Reading a nanobody interface with an SseB domain

The starting design is a nanobody set against an SseB N-terminal domain-containing protein from Actinomycetes. Its CDR1 and CDR2 loops gather around one target loop, while CDR3 reaches across strands and their neighbouring loops. All structures and binding changes here come from computation, and none has been measured.

Target sequence: MNLAELVDRTSVDTLDHLERQTTIPVVDGLQAQGDLIVIPLSMTGLPVGETANREVPPEGVHLIAGANGRNPHVLVADPHTCRWAPGEFYLALVENTGPVYLLHPEHGGTGIAPGRWIVRRQFDATGPVAD

Starting nanobody: EVQLVESGGGVVQPGGSLRLSCAASGFTLSSENMYWYRQAAGIERELIAAIAKNGTTHYVDSVKGRFTISRDNSENTMYLQMNSLRAEDTGLYYCARDNLSGRLESVDDFYIWGQGTLVTVSS

Here is the predicted structure of the unmutated complex.
Amino acid sequence: MNLAELVDRTSVDTLDHLERQTTIPVVDGLQAQGDLIVIPLSMTGLPVGETANREVPPEGVHLIAGANGRNPHVLVADPHTCRWAPGEFYLALVENTGPVYLLHPEHGGTGIAPGRWIVRRQFDATGPVAD
Amino acid sequence: EVQLVESGGGVVQPGGSLRLSCAASGFTLSSENMYWYRQAAGIERELIAAIAKNGTTHYVDSVKGRFTISRDNSENTMYLQMNSLRAEDTGLYYCARDNLSGRLESVDDFYIWGQGTLVTVSS
């Protein structure tokens, strides 16, 4: 999956300087994209009590819309390879059997290996990280 | 400076009760997700209870029905009421807050931790 394919699926425009044709790396582990942190569920110690019961539609799921909808963080997956749910302690619980991707207009794309993950928001010392 | 200070640990017999406190300074406790973790000797820390900003609580199965997490916003303090204590509840109990800085090196970086308070359940 490259950035051009993600843009095509989501209709989310990205900055012109971002490389569009290189395969997006898929990371099996802790990673960040902008103000989001992707954490292996096993690293959090959270019990299996949450149910990832929502499908990811072909156009993706907007996990964060941004201040006026301009800077979304979008979760993208092939059909039937990812389930997710929001929660009070995290932005998303993600359970995927194939690679899934986070797309952002300014940060491009990053891949998430098959597994069980928590996505949460992060802030710098002066407040929320702007999207 | 953000600080968390636990207190209320001690020695108790099986079936007994303890109430742990977590005093917060440098932030408003009710505006953050808060957690209780415990660590038995030779084992990694495990989550036992959490309270979200909106007051929603979560418990692991091993403590559900025996432990109660709560907070007092006027005292900026979180509590863990532990009832029907068992030997396997012995350990060092930590309170924690989400660490919202963007460092991604270890699980310790996900939270701001207290120093811990020791709970020993023995006959």

Numbering is sequential along each chain, with no antibody scheme. Binder N33, Y35, A50 and A52 surround target F89, and binder N54 hydrogen-bonds to target E88. The nanobody's framework L47 lies against target L46 and P47, and its D98 forms a salt bridge with target R120. Substitutions are always in the binder, and each mutant is compared with the working design, the best so far.

The first mutant combines L104V and F110L in CDR3. L104 rests against target L30 and I37, while F110 touches target I39 and M43 and has a backbone hydrogen bond to R120. The pair is predicted to improve binding and is carried forward. Only the M43 contact is lost. Smaller hydrophobic side chains may fit this surface more comfortably, though neither substitution can be credited alone.

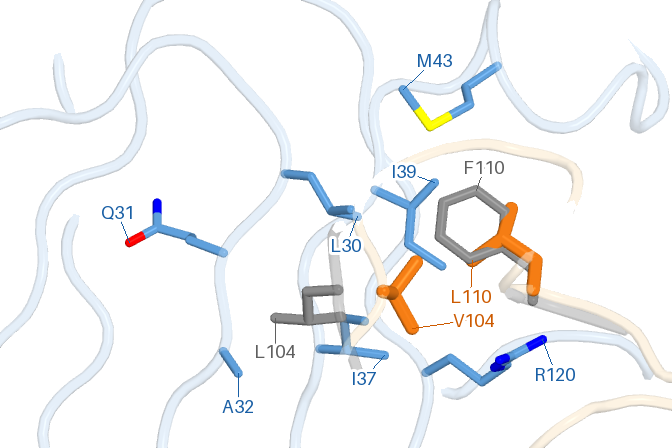
F110L and L104V near target L30, I37, I39 and M43, with old side chains gray, new ones orange and target residues blue. These views use one predicted model apiece and draw its polar contacts as dashes; the discussion ignores those that don't recur across predictions.

L100F replaces a CDR3 leucine that touches target F123 and shares a backbone-to-backbone hydrogen bond with it. This mutant is a better predicted binder and becomes the working design. The ring spreads across target R120, R121, F123 and D124, while the hydrogen bond and binder D98's salt bridge disappear. Broader packing may outweigh those losses in this setting.

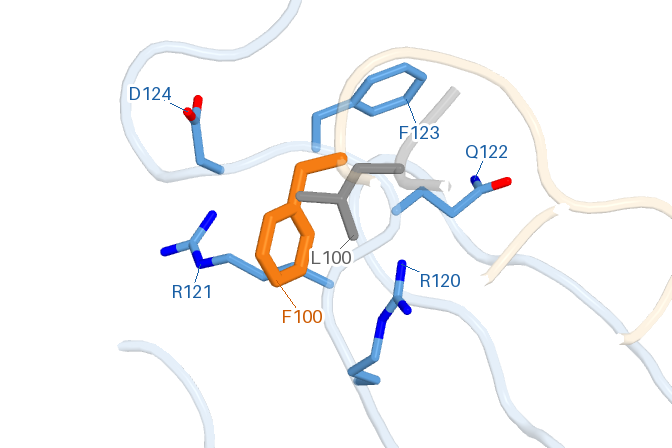
L100F beside target R120, R121, F123 and D124.

Next come H58V and G102R. H58 in CDR2 leans on target P47, and G102 in CDR3 grazes target Q122 and F123. Predicted binding improves, so both are kept. V58 touches target F89 as well as P47, while R102 only brushes Q122. Binder D98 regains its salt bridge, and V104 its contact with target L30. Valine plausibly suits the nonpolar space between proline and phenylalanine, but its share of the gain is unknown.

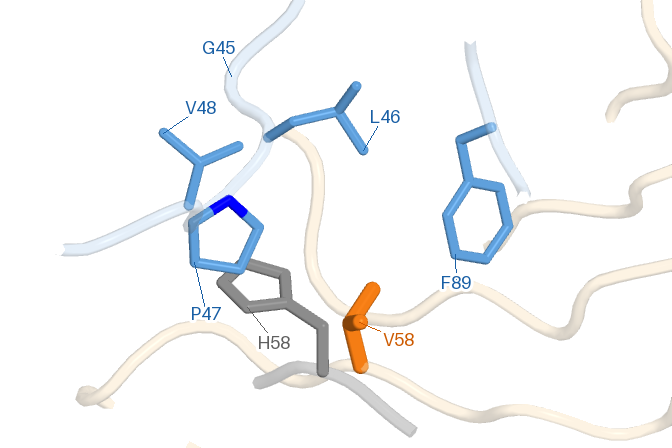
H58V among target L46, P47 and F89.

N33M changes a CDR1 asparagine that lies against target F89 and, in the working design, hydrogen-bonds to the backbone of E88. The result is a far poorer predicted binder, and N33 stays. Methionine still reaches F89, but the hydrogen bond is gone and binder Y35 loses its own contact with the ring. The longer side chain probably disturbs a closely fitted cluster.

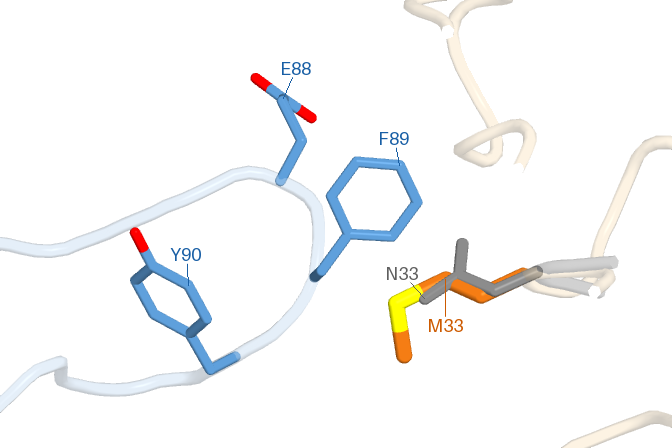
N33M next to target E88, F89 and Y90.

N33K changes the same asparagine, together with V104W at the valine touching target L30 and I37. These are predicted to impair binding and are dropped. K33 touches target F89 and hydrogen-bonds to its backbone, and W104 adds target A32 to its contacts. However, binder Y35 again loses F89, and binder E32 comes near the like-charged target D124. Length at position 33 may again be a problem, although the tryptophan could contribute.

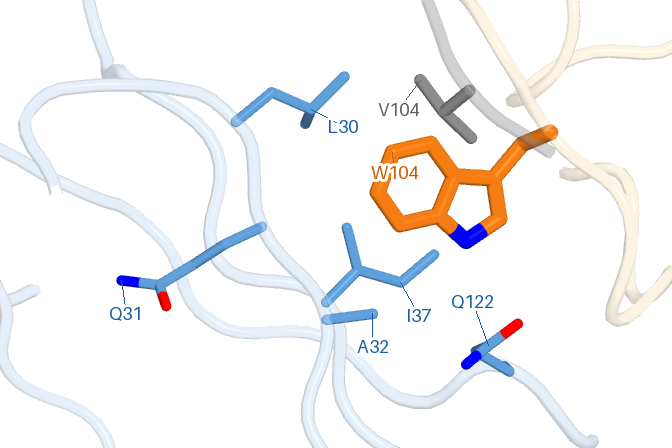
V104W near target L30, A32 and I37.

A52H and V107L alter a CDR2 alanine lying against target E88 and F89, and a CDR3 valine touching M43 in a target helix. This mutant is a poorer predicted binder and is set aside. H52 hydrogen-bonds to the E88 backbone, but binder N33 loses its bond there and N54 stops packing against E88. L107 only skims M43. The histidine may be crowding its neighbours out of place.

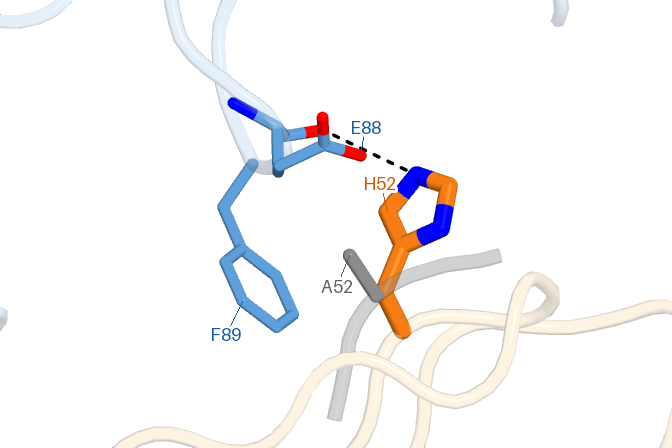
A52H beside target E88 and F89.

T28K comes with L110D. T28 in CDR1 has no lasting target contact, whereas L110 lies against target I39 and R120 and has a backbone hydrogen bond to the latter. The pair is predicted to impair binding severely and is discarded. The complex cannot be modelled reliably, so there are no new contacts to read. A charge against hydrophobic I39 is a likely cost, though L110D is not tested alone.

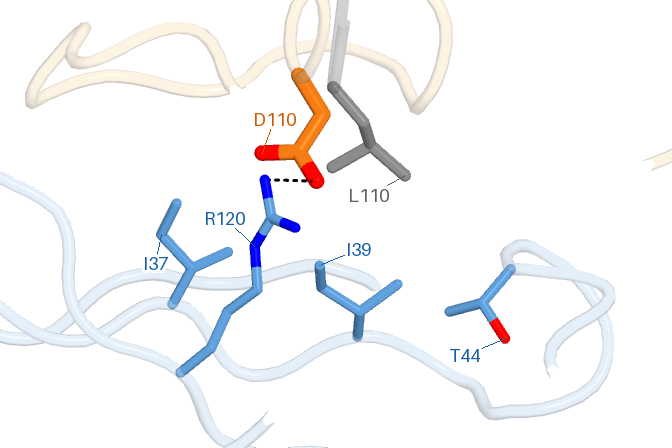
L110D with target I37, I39, T44 and R120.

In CDR2, A50V and T56H enlarge an alanine that touches target F89 and a threonine that lightly brushes E88 and F89. Predicted binding is much poorer, and neither is kept. Here too the nanobody's placement is uncertain. There may be too little room around F89 for the extra bulk of either or both.

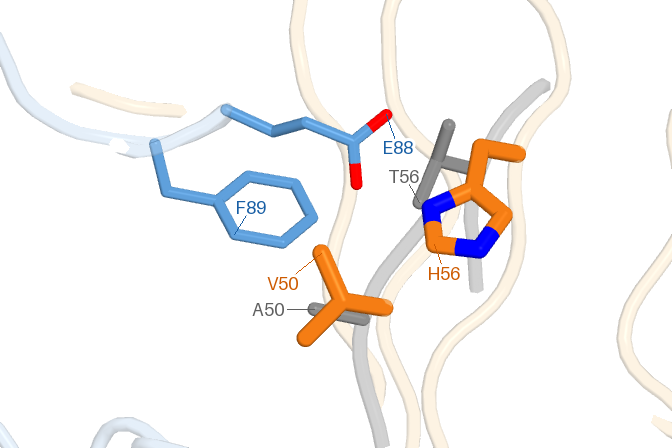
A50V and T56H near target E88 and F89.

N54P replaces the CDR2 asparagine that packs against and hydrogen-bonds to target E88, while V104L restores leucine beside target L30 and I37. Together they make a poorer predicted binder, so the working design stands. L104 keeps the valine's contacts. P54 still touches E88 but cannot donate a hydrogen bond, and binder T56 forms one instead. Losing the asparagine's bond or stiffening the loop could explain the decline, as could the larger residue at 104.

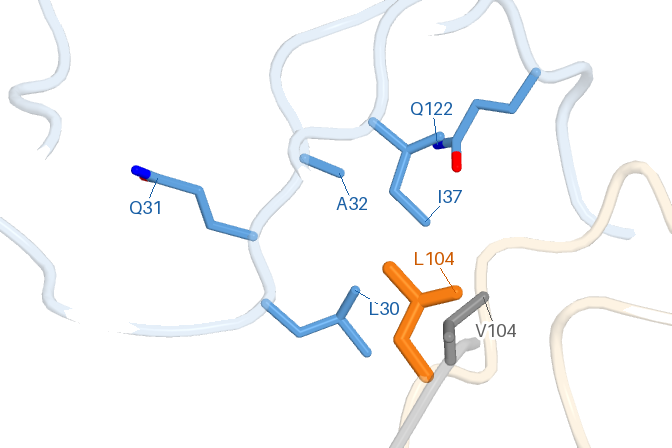
V104L near target L30, A32 and I37.

N99Q lengthens a CDR3 residue whose backbone hydrogen-bonds to target R120. Predicted binding is essentially unchanged, and N99 stays. Glutamine keeps the bond, as one would expect of a main-chain interaction.

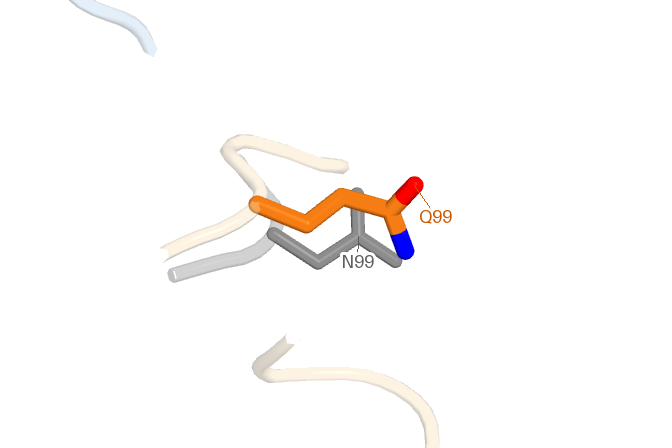
N99Q, with no target residue near enough to be drawn.

V104A and V107L change the valine on target L30 and I37 and the valine on target M43. The mutant is a comparable predicted binder and is not adopted. A104 only grazes its partners, L107 rests on M43, and binder D98 adds packing against target R120. Unless opposing effects cancel, both positions seem tolerant, which points toward A52H as the trouble in the earlier pairing with V107L.

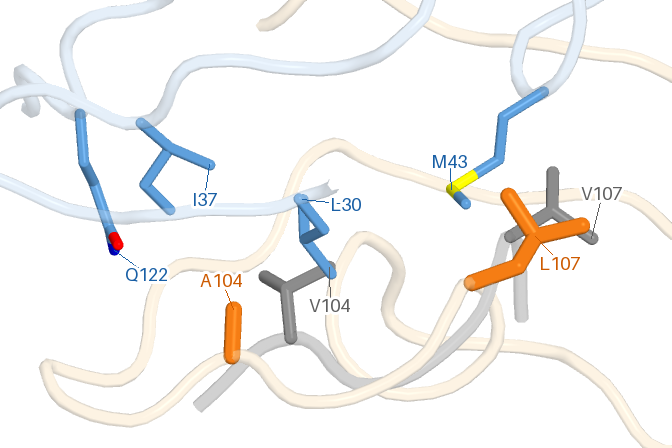
V104A and V107L with target L30, I37 and M43.

F100Y and V107K replace a phenylalanine that now rests on target F123 and the valine on target M43. They leave predicted binding about level and are not retained. Y100 shifts to target Q122, while K107 touches M43, as does binder L110. Lysine's hydrocarbon stem can probably stand in for valine.

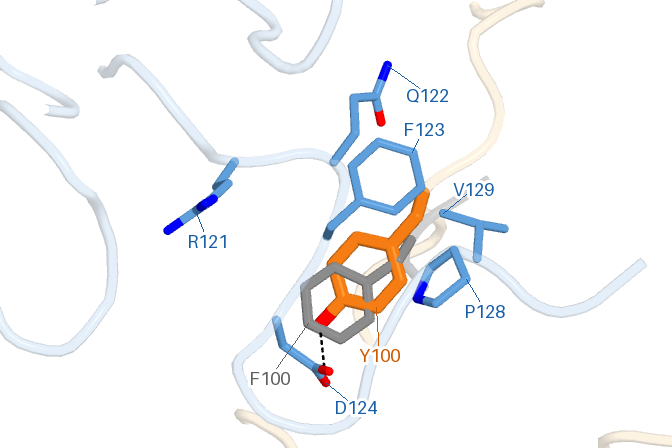
F100Y beside target Q122, F123 and D124.

V107R changes that same valine against target M43 on its own. It is predicted neither to improve nor to impair binding appreciably, so valine remains. Arginine keeps the contact, and binder L110 again reaches M43. The position may be exposed enough for a charged tip to stay in water.

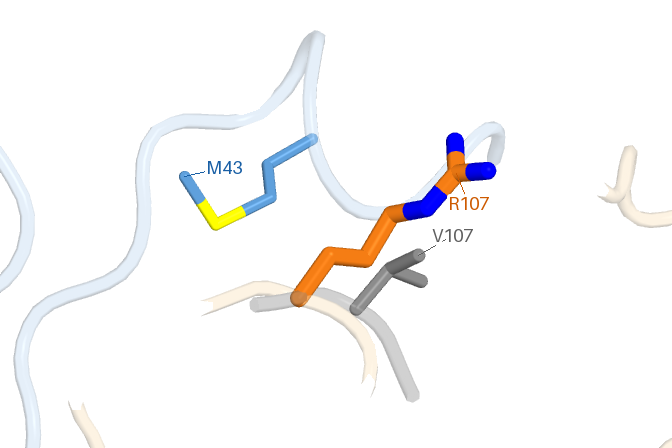
V107R next to target M43.

S101Q replaces a CDR3 serine in glancing contact with target Q122. Predicted binding holds steady, and the serine stays. Q101 gains a backbone hydrogen bond to Q122, but the contacts do not explain why this brings no benefit.

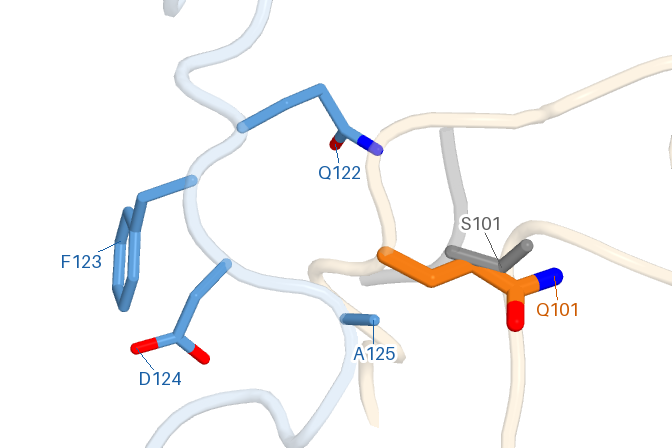
S101Q near target Q122, F123 and D124.

E32Q and S101R change a CDR1 glutamate with no persistent target contact and the serine that brushes target Q122. This mutant is a similar predicted binder and is left aside. Neither new residue settles against the target, which probably explains the indifference.

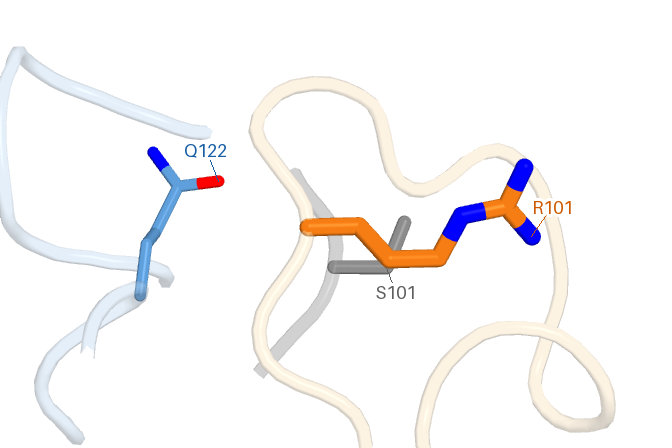
S101R beside target Q122.

T28V alters a threonine without a stable target partner, and F100L returns the phenylalanine on target F123 to leucine. Predicted binding is about the same, and the working design is unchanged. V28 makes no lasting contact, while L100 recovers its backbone bond with F123 and touches target D124. Phenylalanine's earlier advantage may depend on the surrounding sequence, though T28V clouds the comparison.

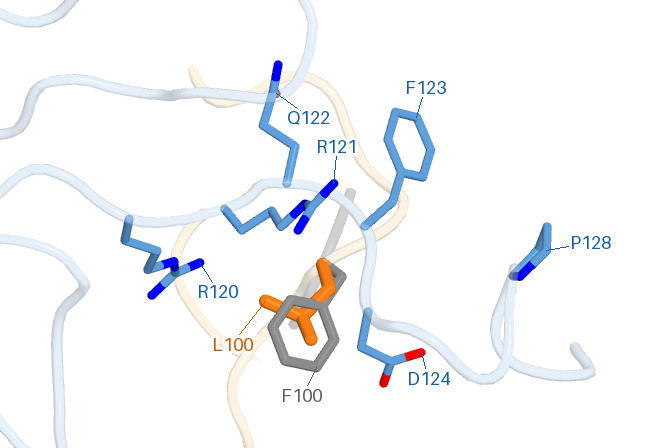
F100L among target R120, Q122, F123 and D124.

The best design overall is the third mutant, carrying H58V, L100F, G102R, L104V and F110L. It is a far better predicted binder than the start, and its interface is modelled with confidence.

Final nanobody: EVQLVESGGGVVQPGGSLRLSCAASGFTLSSENMYWYRQAAGIERELIAAIAKNGTTVYVDSVKGRFTISRDNSENTMYLQMNSLRAEDTGLYYCARDNFSRRVESVDDLYIWGQGTLVTVSS

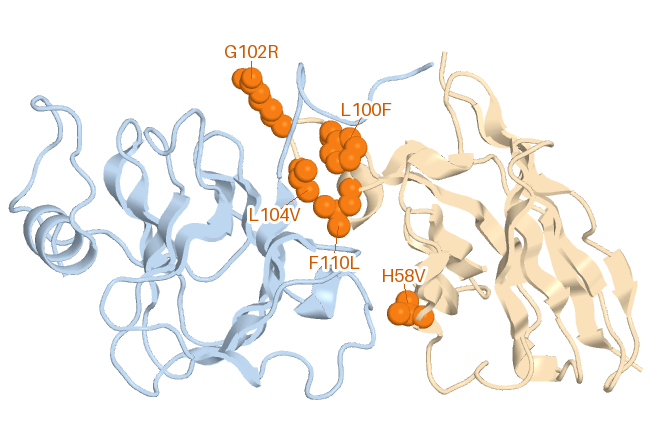
The whole final complex, with the target pale blue, the binder pale orange and side chains that differ from the start as orange spheres.

The predictions favor a close fit around target E88 and F89. On the binder, that means hydrogen-bonding asparagines at 33 and 54, Y35 against the ring, small alanines at 50 and 52, and a compact hydrophobic residue at 58. Longer side chains at 33, extra bulk at 50, 52 or 56, and proline at 54 are best avoided, although most of that evidence comes from paired substitutions.

Along CDR3, the favored design meets target R120 with the acidic D98 and backbone bonds from 99 and 110. It places leucine at 110 against target I39, where aspartate looks risky, and a modest hydrophobic residue at 104 against target L30 and I37. Position 100 suits phenylalanine, with tyrosine or leucine comparable in the later pairings. The side chains tried at 99, 101 and 107 appear to matter little, so the predictions leave the most freedom there.